Engineer: The target is an acylphosphatase from Lachnospiraceae, and the binder is a nanobody.

Target sequence: MRLGPSSSENSEKGLKMEEHVRYHMIVSGRVQGVGFRYRVSHAANALGLTGWVTNCWNDTVELEVQGPPDVIGQMLDMAARSEAVWIEEIRKTRMELQKESGFHIR

Starting nanobody: EVQLVESGGGLVQTGDSLRLSCAASGSISENRVMAWFRQAPGKQRELVARVLADWFTSYADFAKVRFTISRDTAKQTVYLQMSSLRPEDTAVYYCAVNRRGQRYWGQGTQVTVSS

This is the structural model for those sequences.
Amino acid sequence: MRLGPSSSENSEKGLKMEEHVRYHMIVSGRVQGVGFRYRVSHAANALGLTGWVTNCWNDTVELEVQGPPDVIGQMLDMAARSEAVWIEEIRKTRMELQKESGFHIR
Amino acid sequence: EVQLVESGGGLVQTGDSLRLSCAASGSISENRVMAWFRQAPGKQRELVARVLADWFTSYADFAKVRFTISRDTAKQTVYLQMSSLRPEDTAVYYCAVNRRGQRYWGQGTQVTVSS
Repeated sequence: MRLGPSSSENSEKGLKMEEHVRYHMIVSGRVQGVGFRYRVSHAANALGLTGWVTNCWNDTVELEVQGPPDVIGQMLDMAARSEAVWIEEIRKTRMELQKESGFHIR
Repeated sequence: EVQLVESGGGLVQTGDSLRLSCAASGSISENRVMAWFRQAPGKQRELVARVLADWFTSYADFAKVRFTISRDTAKQTVYLQMSSLRPEDTAVYYCAVNRRGQRYWGQGTQVTVSS
């Protein structure tokens, strides 16, 4: 068999597409009343992530988000780019994947 | 309540590397967001890099290729590895943490890059 295609090694970058996780997260800091939920939802939908985000009564934001871990990190970075948003801590717990479409504010 | 001490700055030449350290006194959990900022003379303090939780780092555009932030949770320390330094990187470098609605800064460490 003749080894012709020089680009076959480029197609083996698929490991990042194979690792989907679902995280439950509690985000603390200056994250309520500053547009953070909207920023999370906008970033998640732009990145193709699924899940939901909501405010908690104790001034934290709760979310579940599903997708590749590095893309989930990009979502958080995008949401935190406002001077009004100050993330103090992010507590995450892995959970089972779920069938779901879109990312919604609850 | 949180005290941050930066170290590792100094006078270096264009093209050199430096590693800055930020030691935290007091308990800082591995889930805490921490950052490096810098301030050149006459300019506003600007973000260099952040570590978000335990797995994700982000960088300002000028730092994306040349700088690496990392965290050693056991030592309560955050690092900034800087390579290919340029005169425009000359600044006081500060580490920062947000706690109870306030941002805390260290005293800063001077980095000076000569041509």

Where is the site?

Analyst: It spans a target helix running through P69 to A80, the strand from W86 to K92, and neighbouring residues such as Y23 and M25. Numbering is sequential along each chain, without an antibody scheme. None of these binders has been made or tested, so every structure and binding effect is a prediction.

Engineer: What does E30S+R32I+S58N do to the starting design?

Analyst: Computed binding goes down. In CDR1, binder R32 forms salt bridges with target E88 and E89, while isoleucine only rests against E89. Binder position 30 has no lasting contact either way, and N58 in CDR2 keeps serine's hydrogen bond to target D77. The lost charge pairing may matter, but the edits can't be separated.

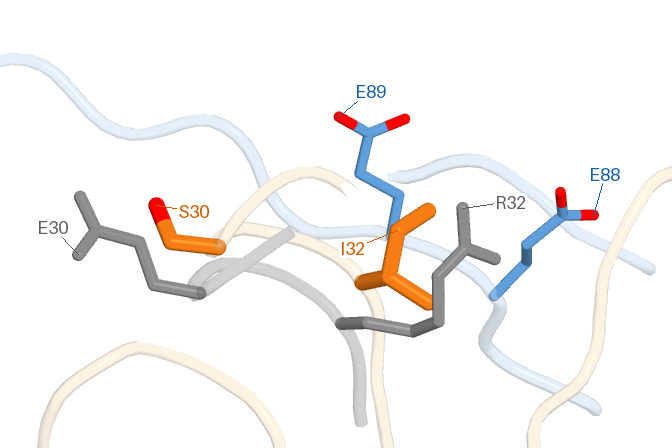
R32I and E30S near target E88 and E89, with old side chains gray, new ones orange and target residues blue. Only one of the repeated predictions is pictured each time, with dashes for its possible hydrogen bonds; a bond that most other predictions lack is treated as absent in the text.

Engineer: And V33Y, in CDR1?

Analyst: Predicted binding is about the same, so the start remains the best design so far. Tyrosine keeps valine's backbone hydrogen bonding with target E88 and its contact with I87, trading I90 for E88. The main chain supplies that pairing, which may be why a larger side chain is tolerated.

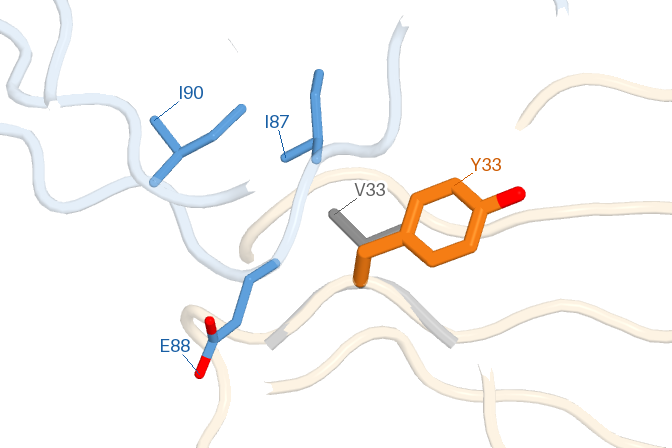
V33Y with target I87, E88 and I90.

Engineer: What about R103I, in CDR3?

Analyst: It is predicted to bind more weakly. Both side chains lie against target W86, which binder F37 now also reaches, while binder L52 loses target L76. The contacts give no clear cause, though arginine's flat, charged tip may suit a tryptophan ring better.

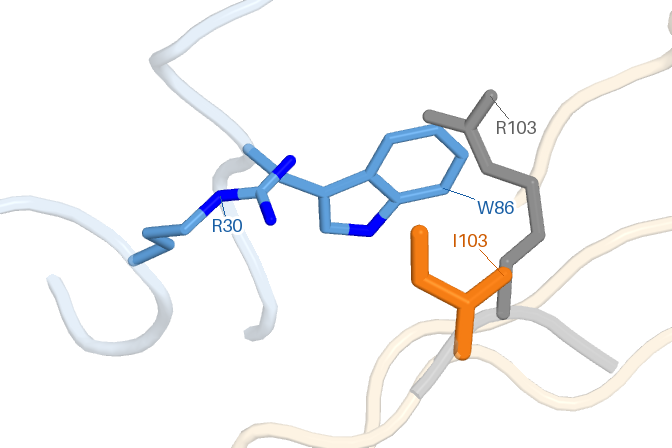
R103I with target R30 and W86.

Engineer: How does D54Q fare?

Analyst: Computed binding goes down. D54 in CDR2 makes a salt bridge with target K92, and neutral glutamine finds no stable partner. Its neighbour W55 also loses a hydrogen bond to the backbone of target P69, so the charge probably helps seat this loop.

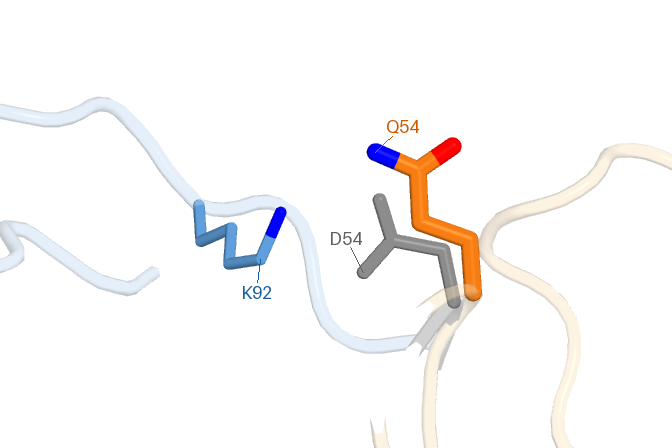
D54Q with target K92.

Engineer: And E30S+R32I+S58Y?

Analyst: This is also predicted to bind more weakly than the start. Binder Y58 lies against target D77 and R81 but lacks serine's hydrogen bond. Binder R32's salt bridges disappear again, although R99 picks one up with target E88. Neither replacement at 58 makes up for whatever the shared edits may cost.

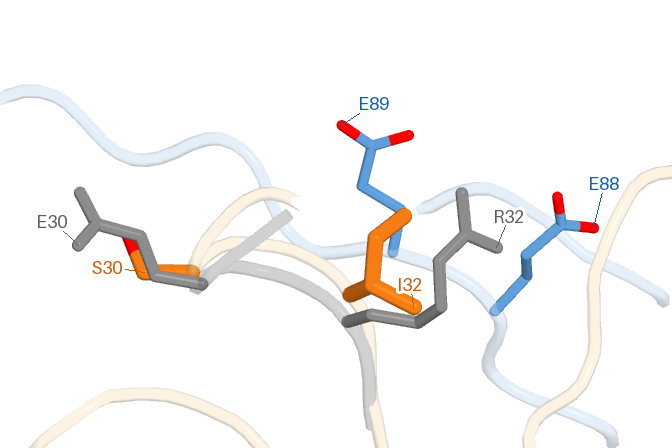
R32I and E30S with target E88 and E89.

Engineer: What happens with S29L?

Analyst: Computed binding goes down. The hydroxyl of S29 in CDR1 can donate a hydrogen bond to target E89. Leucine cannot, and it makes no lasting contact in exchange, which likely explains the drop.

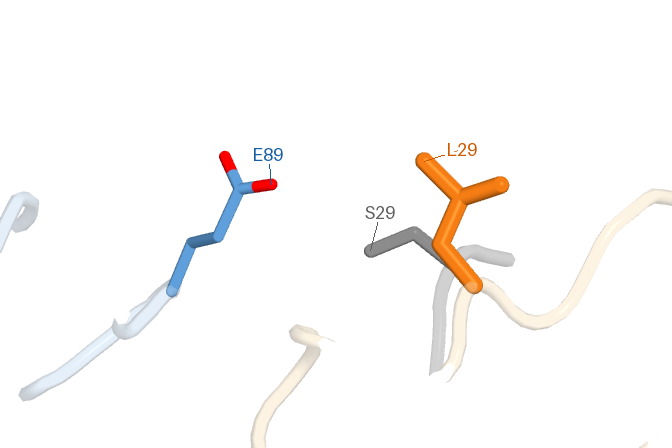
S29L with target E89.

Engineer: And R50L, in CDR2?

Analyst: The design is predicted to bind far more weakly, and it has no reliable placement on the target. Binder R50 forms a salt bridge with target D77 and a hydrogen bond to the backbone of A80. Leucine can make neither, which suggests that arginine anchors the binder to the helix.

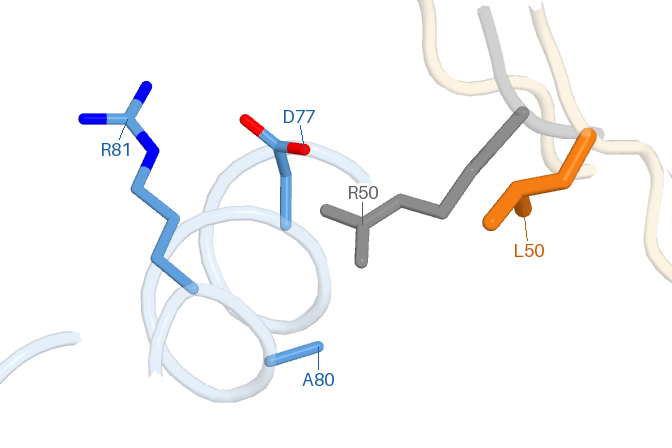
R50L with target D77, A80 and R81.

Engineer: What does N31Y do?

Analyst: Computed binding is essentially unchanged, and the edit isn't kept. In CDR1, tyrosine preserves asparagine's backbone pairing with target I90 and its contacts with I90 and R91. It adds E89, but small losses in CDR2 may offset that.

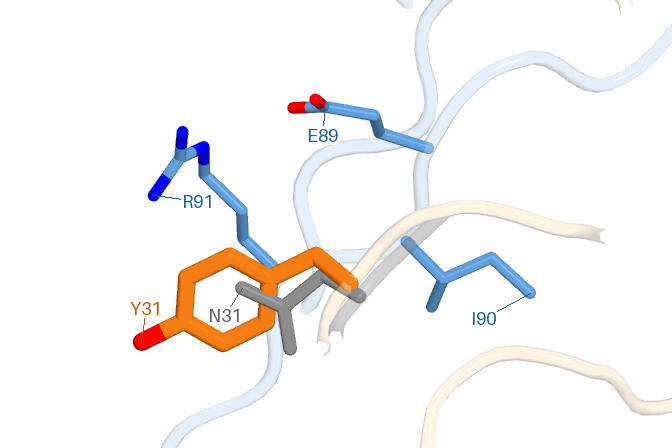
N31Y with target E89, I90 and R91.

Engineer: And N31I at the same position?

Analyst: Computed binding goes down sharply. Isoleucine touches target E89 and I90 but loses both R91 and the backbone hydrogen bonding with I90. Asparagine and tyrosine retain those, so the requirement seems to be a side chain that lets the two backbones meet.

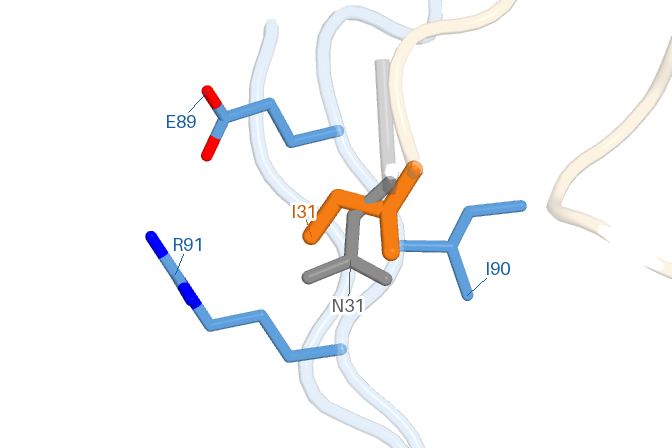
N31I with target E89, I90 and R91.

Engineer: How about N31Y+F56L+G101N?

Analyst: The combination is predicted to bind more weakly. Binder Y31 behaves as before. In CDR2, L56 keeps phenylalanine's contact with target G73 but loses Q74, and the salt bridge from binder D54 to target K92 goes. Binder position 101 only grazes the target either way. Since N31Y alone is neutral, suspicion falls on the other edits or their combination.

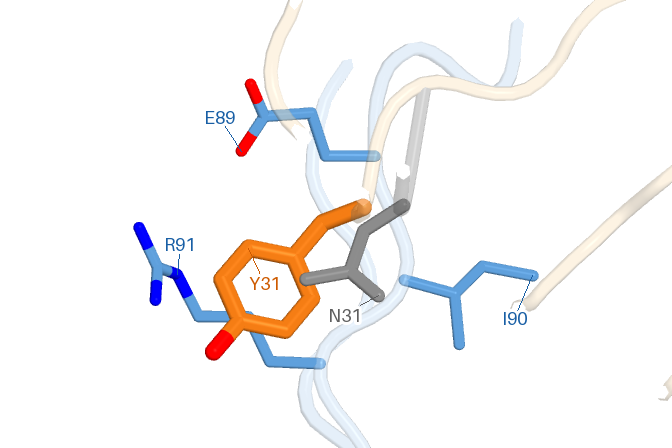
N31Y with target E89, I90 and R91.

Engineer: What about R99W+R100V+R103W, all in CDR3?

Analyst: Computed binding goes down steeply, with no trustworthy pose. Originally, binder R99 brushes target E88, the backbone of R100 hydrogen-bonds to it, and R103 lies against target W86. Stripping so much positive charge beside an acidic strand could be responsible, as could a change in loop shape.

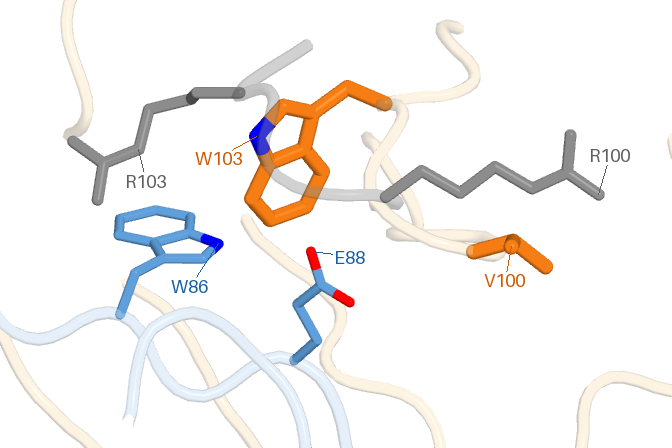
R100V and R103W with target W86 and E88.

Engineer: And F56V?

Analyst: Computed binding goes up, making this the best design so far. Phenylalanine lies over target G73 and Q74, whereas valine keeps G73 and reaches the hydrophobic L76. Binder W55 gains target Y23, and the backbone of binder Y59 hydrogen-bonds to target R81. Despite some lost contacts nearby, the compact side chain seems to let CDR2 settle better against the helix.

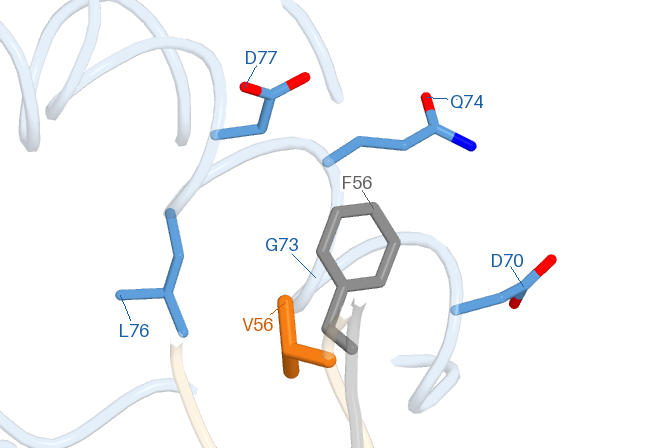
F56V with target D70, G73, Q74, L76 and D77.

Engineer: With V56 carried forward, what does S29F+V33F+V56A do?

Analyst: It is predicted to bind much more weakly, and no dependable pose emerges. Binder S29 is only just touching target E89 by now, V33 sits against I87, E88 and I90, and V56 against G73 and L76. Alanine may be too small there, or the new rings may crowd CDR1. Tyrosine's earlier fit at 33 cautions against blaming that ring alone.

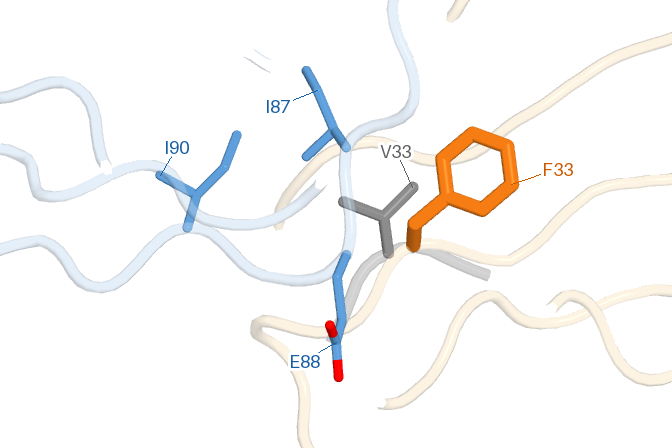
V33F with target I87, E88 and I90.

Engineer: And G101Q, in CDR3?

Analyst: Predicted binding holds level, so glycine stays. Its backbone hydrogen bond to target R30 gives way to glutamine's contact with target G29, apparently an even exchange.

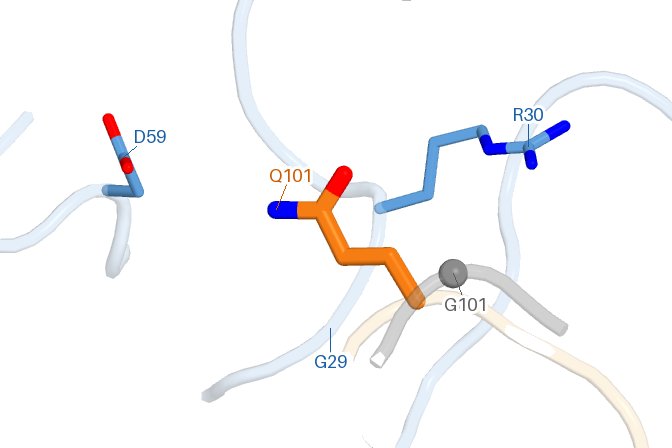
G101Q with target G29, R30 and D59.

Engineer: What comes of V33Y+V56F+R103E?

Analyst: Computed binding goes down. Binder Y33 keeps the backbone pairing with target E88. Restoring binder F56 loses target L76, and the Y59 hydrogen bond goes too. Binder E103 leaves target W86 for a salt bridge with target R30. Undoing the helpful valine plausibly contributes, though this trial doesn't isolate it.

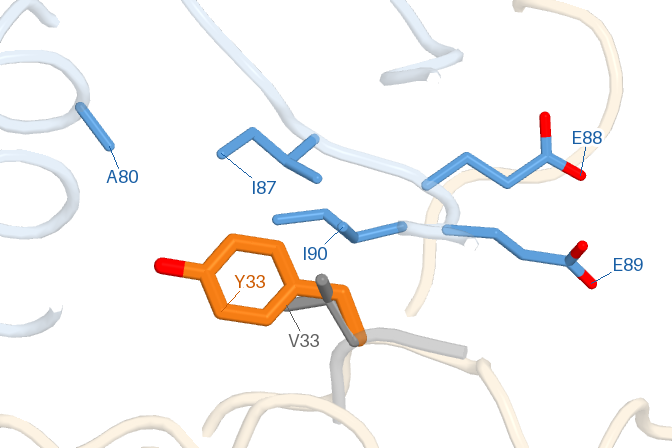
V33Y with target A80, I87, E88, E89 and I90.

Engineer: How does R32S+L52W+T57M fare?

Analyst: It is predicted to bind more tightly and becomes the best design so far, with a shifted pose. Binder L52 touches only target L76, but tryptophan spans L76, D77, A80, I87 and I90, bridging helix and strand. The backbone of binder D54 gains a hydrogen bond to target K92.

Binder S32 gives up the salt bridges to target E88 and E89, so they are dispensable here, and M57 merely skims the helix. Filling that largely hydrophobic groove is the likeliest source of the gain, although the edits come together.

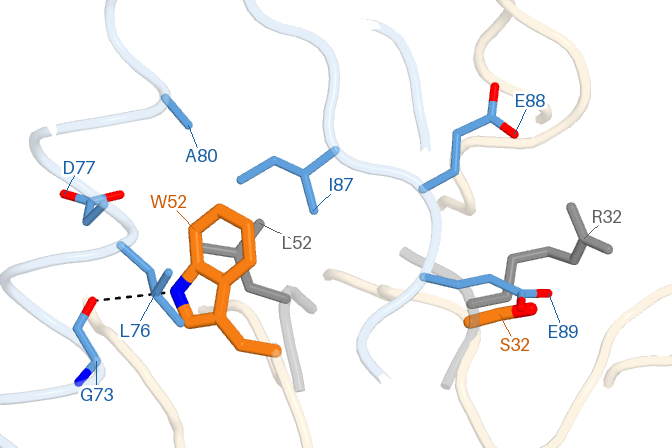
L52W and R32S with target G73, L76, D77, A80, I87, E88 and E89.

Engineer: Building on those edits, what about N31K+R50A+R99K?

Analyst: Computed binding goes down a long way, and the binder can't be placed with confidence. Alanine removes binder R50's salt bridge to target D77, echoing R50L. The lysines could also disturb binder N31's pairing with target I90 and binder R99's salt bridge, now with target E89, so R50A is only the leading suspect.

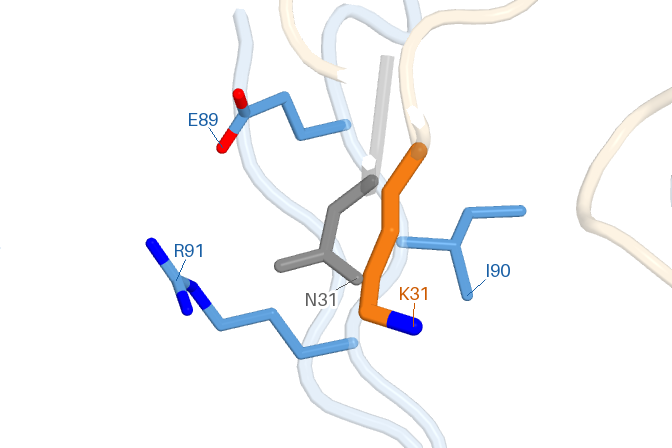
N31K with target E89, I90 and R91.

Engineer: And W55M+M57T+R99T?

Analyst: Computed binding goes up, and this is now the best design so far. In the shifted pose, binder W55 lies against target K13 and M17, while methionine lightly touches Y23, P69 and K92. Binder position 57 returns to threonine and stays peripheral, and T99 gives up the salt bridge to target E89. These contacts don't explain the gain. Perhaps less bulk at 55 lets CDR2 sit more comfortably.

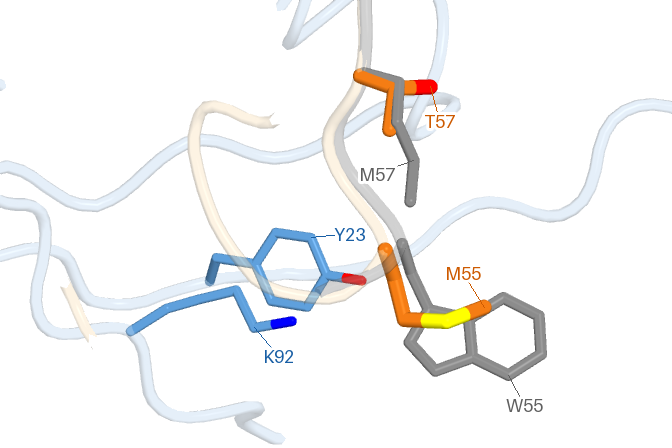
W55M and M57T with target Y23 and K92, the old binder laid onto the new pose.

Engineer: From there, what does V33A+W52F+V56F do?

Analyst: The result is predicted to bind far more weakly. Binder A33 keeps its backbone pairing but loses side-chain contact with target I87 and E88. Binder F52 loses target G73 and A80, along with the hydrogen bond tryptophan's ring NH can give D77. Binder F56 touches more than valine does, adding target M25, P69, L76 and K92, yet binder D54 loses its backbone bond to K92. Extra contact at the edge apparently can't make up for a less well filled centre.

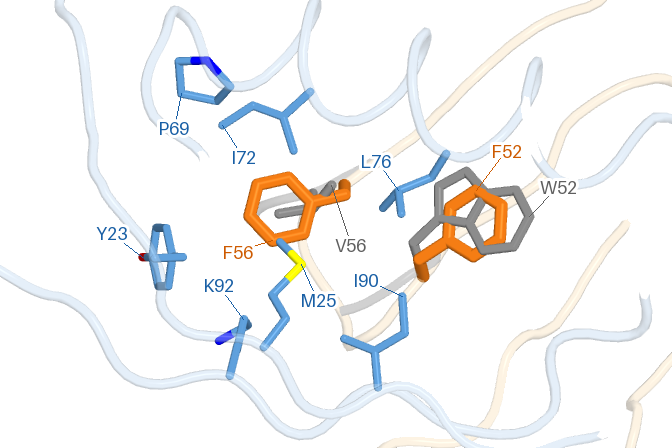
W52F and V56F with target Y23, M25, P69, I72, L76, I90 and K92.

Engineer: Which design is best overall?

Analyst: The one carrying R32S+L52W+W55M+F56V+R99T. It is predicted to bind far more tightly than the start, and its modelled interface is confident.

Final nanobody: EVQLVESGGGLVQTGDSLRLSCAASGSISENSVMAWFRQAPGKQRELVARVWADMVTSYADFAKVRFTISRDTAKQTVYLQMSSLRPEDTAVYYCAVNTRGQRYWGQGTQVTVSS

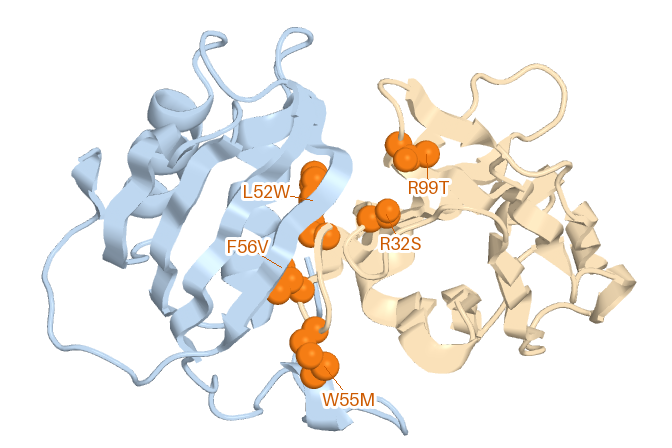
The whole final complex, with the target pale blue, the binder pale orange and side chains that differ from the start as orange spheres.

Engineer: So what does this target want from a binder?

Analyst: The predictions favor backbone pairing along the target strand, with binder N31 meeting I90 and V33 meeting E88. Tyrosine is tolerated at either position. On the helix, they favor polar partners for target D77, above all a positive arginine at binder 50, accompanied by S58. Between helix and strand they favor tryptophan at binder 52, which offers both a broad hydrophobic face and a hydrogen bond.

Around that core, they favor a compact valine at binder 56, which ends up against target Y23 and I72, aspartate at 54 beside target K92, and N98 and R103 against target W86. The changes to avoid are removing R50, putting isoleucine at 31 or 103, returning to phenylalanine at 56, and replacing the CDR3 arginines wholesale with hydrophobic residues. Salt bridges to target E88 and E89 appear optional once the groove is filled.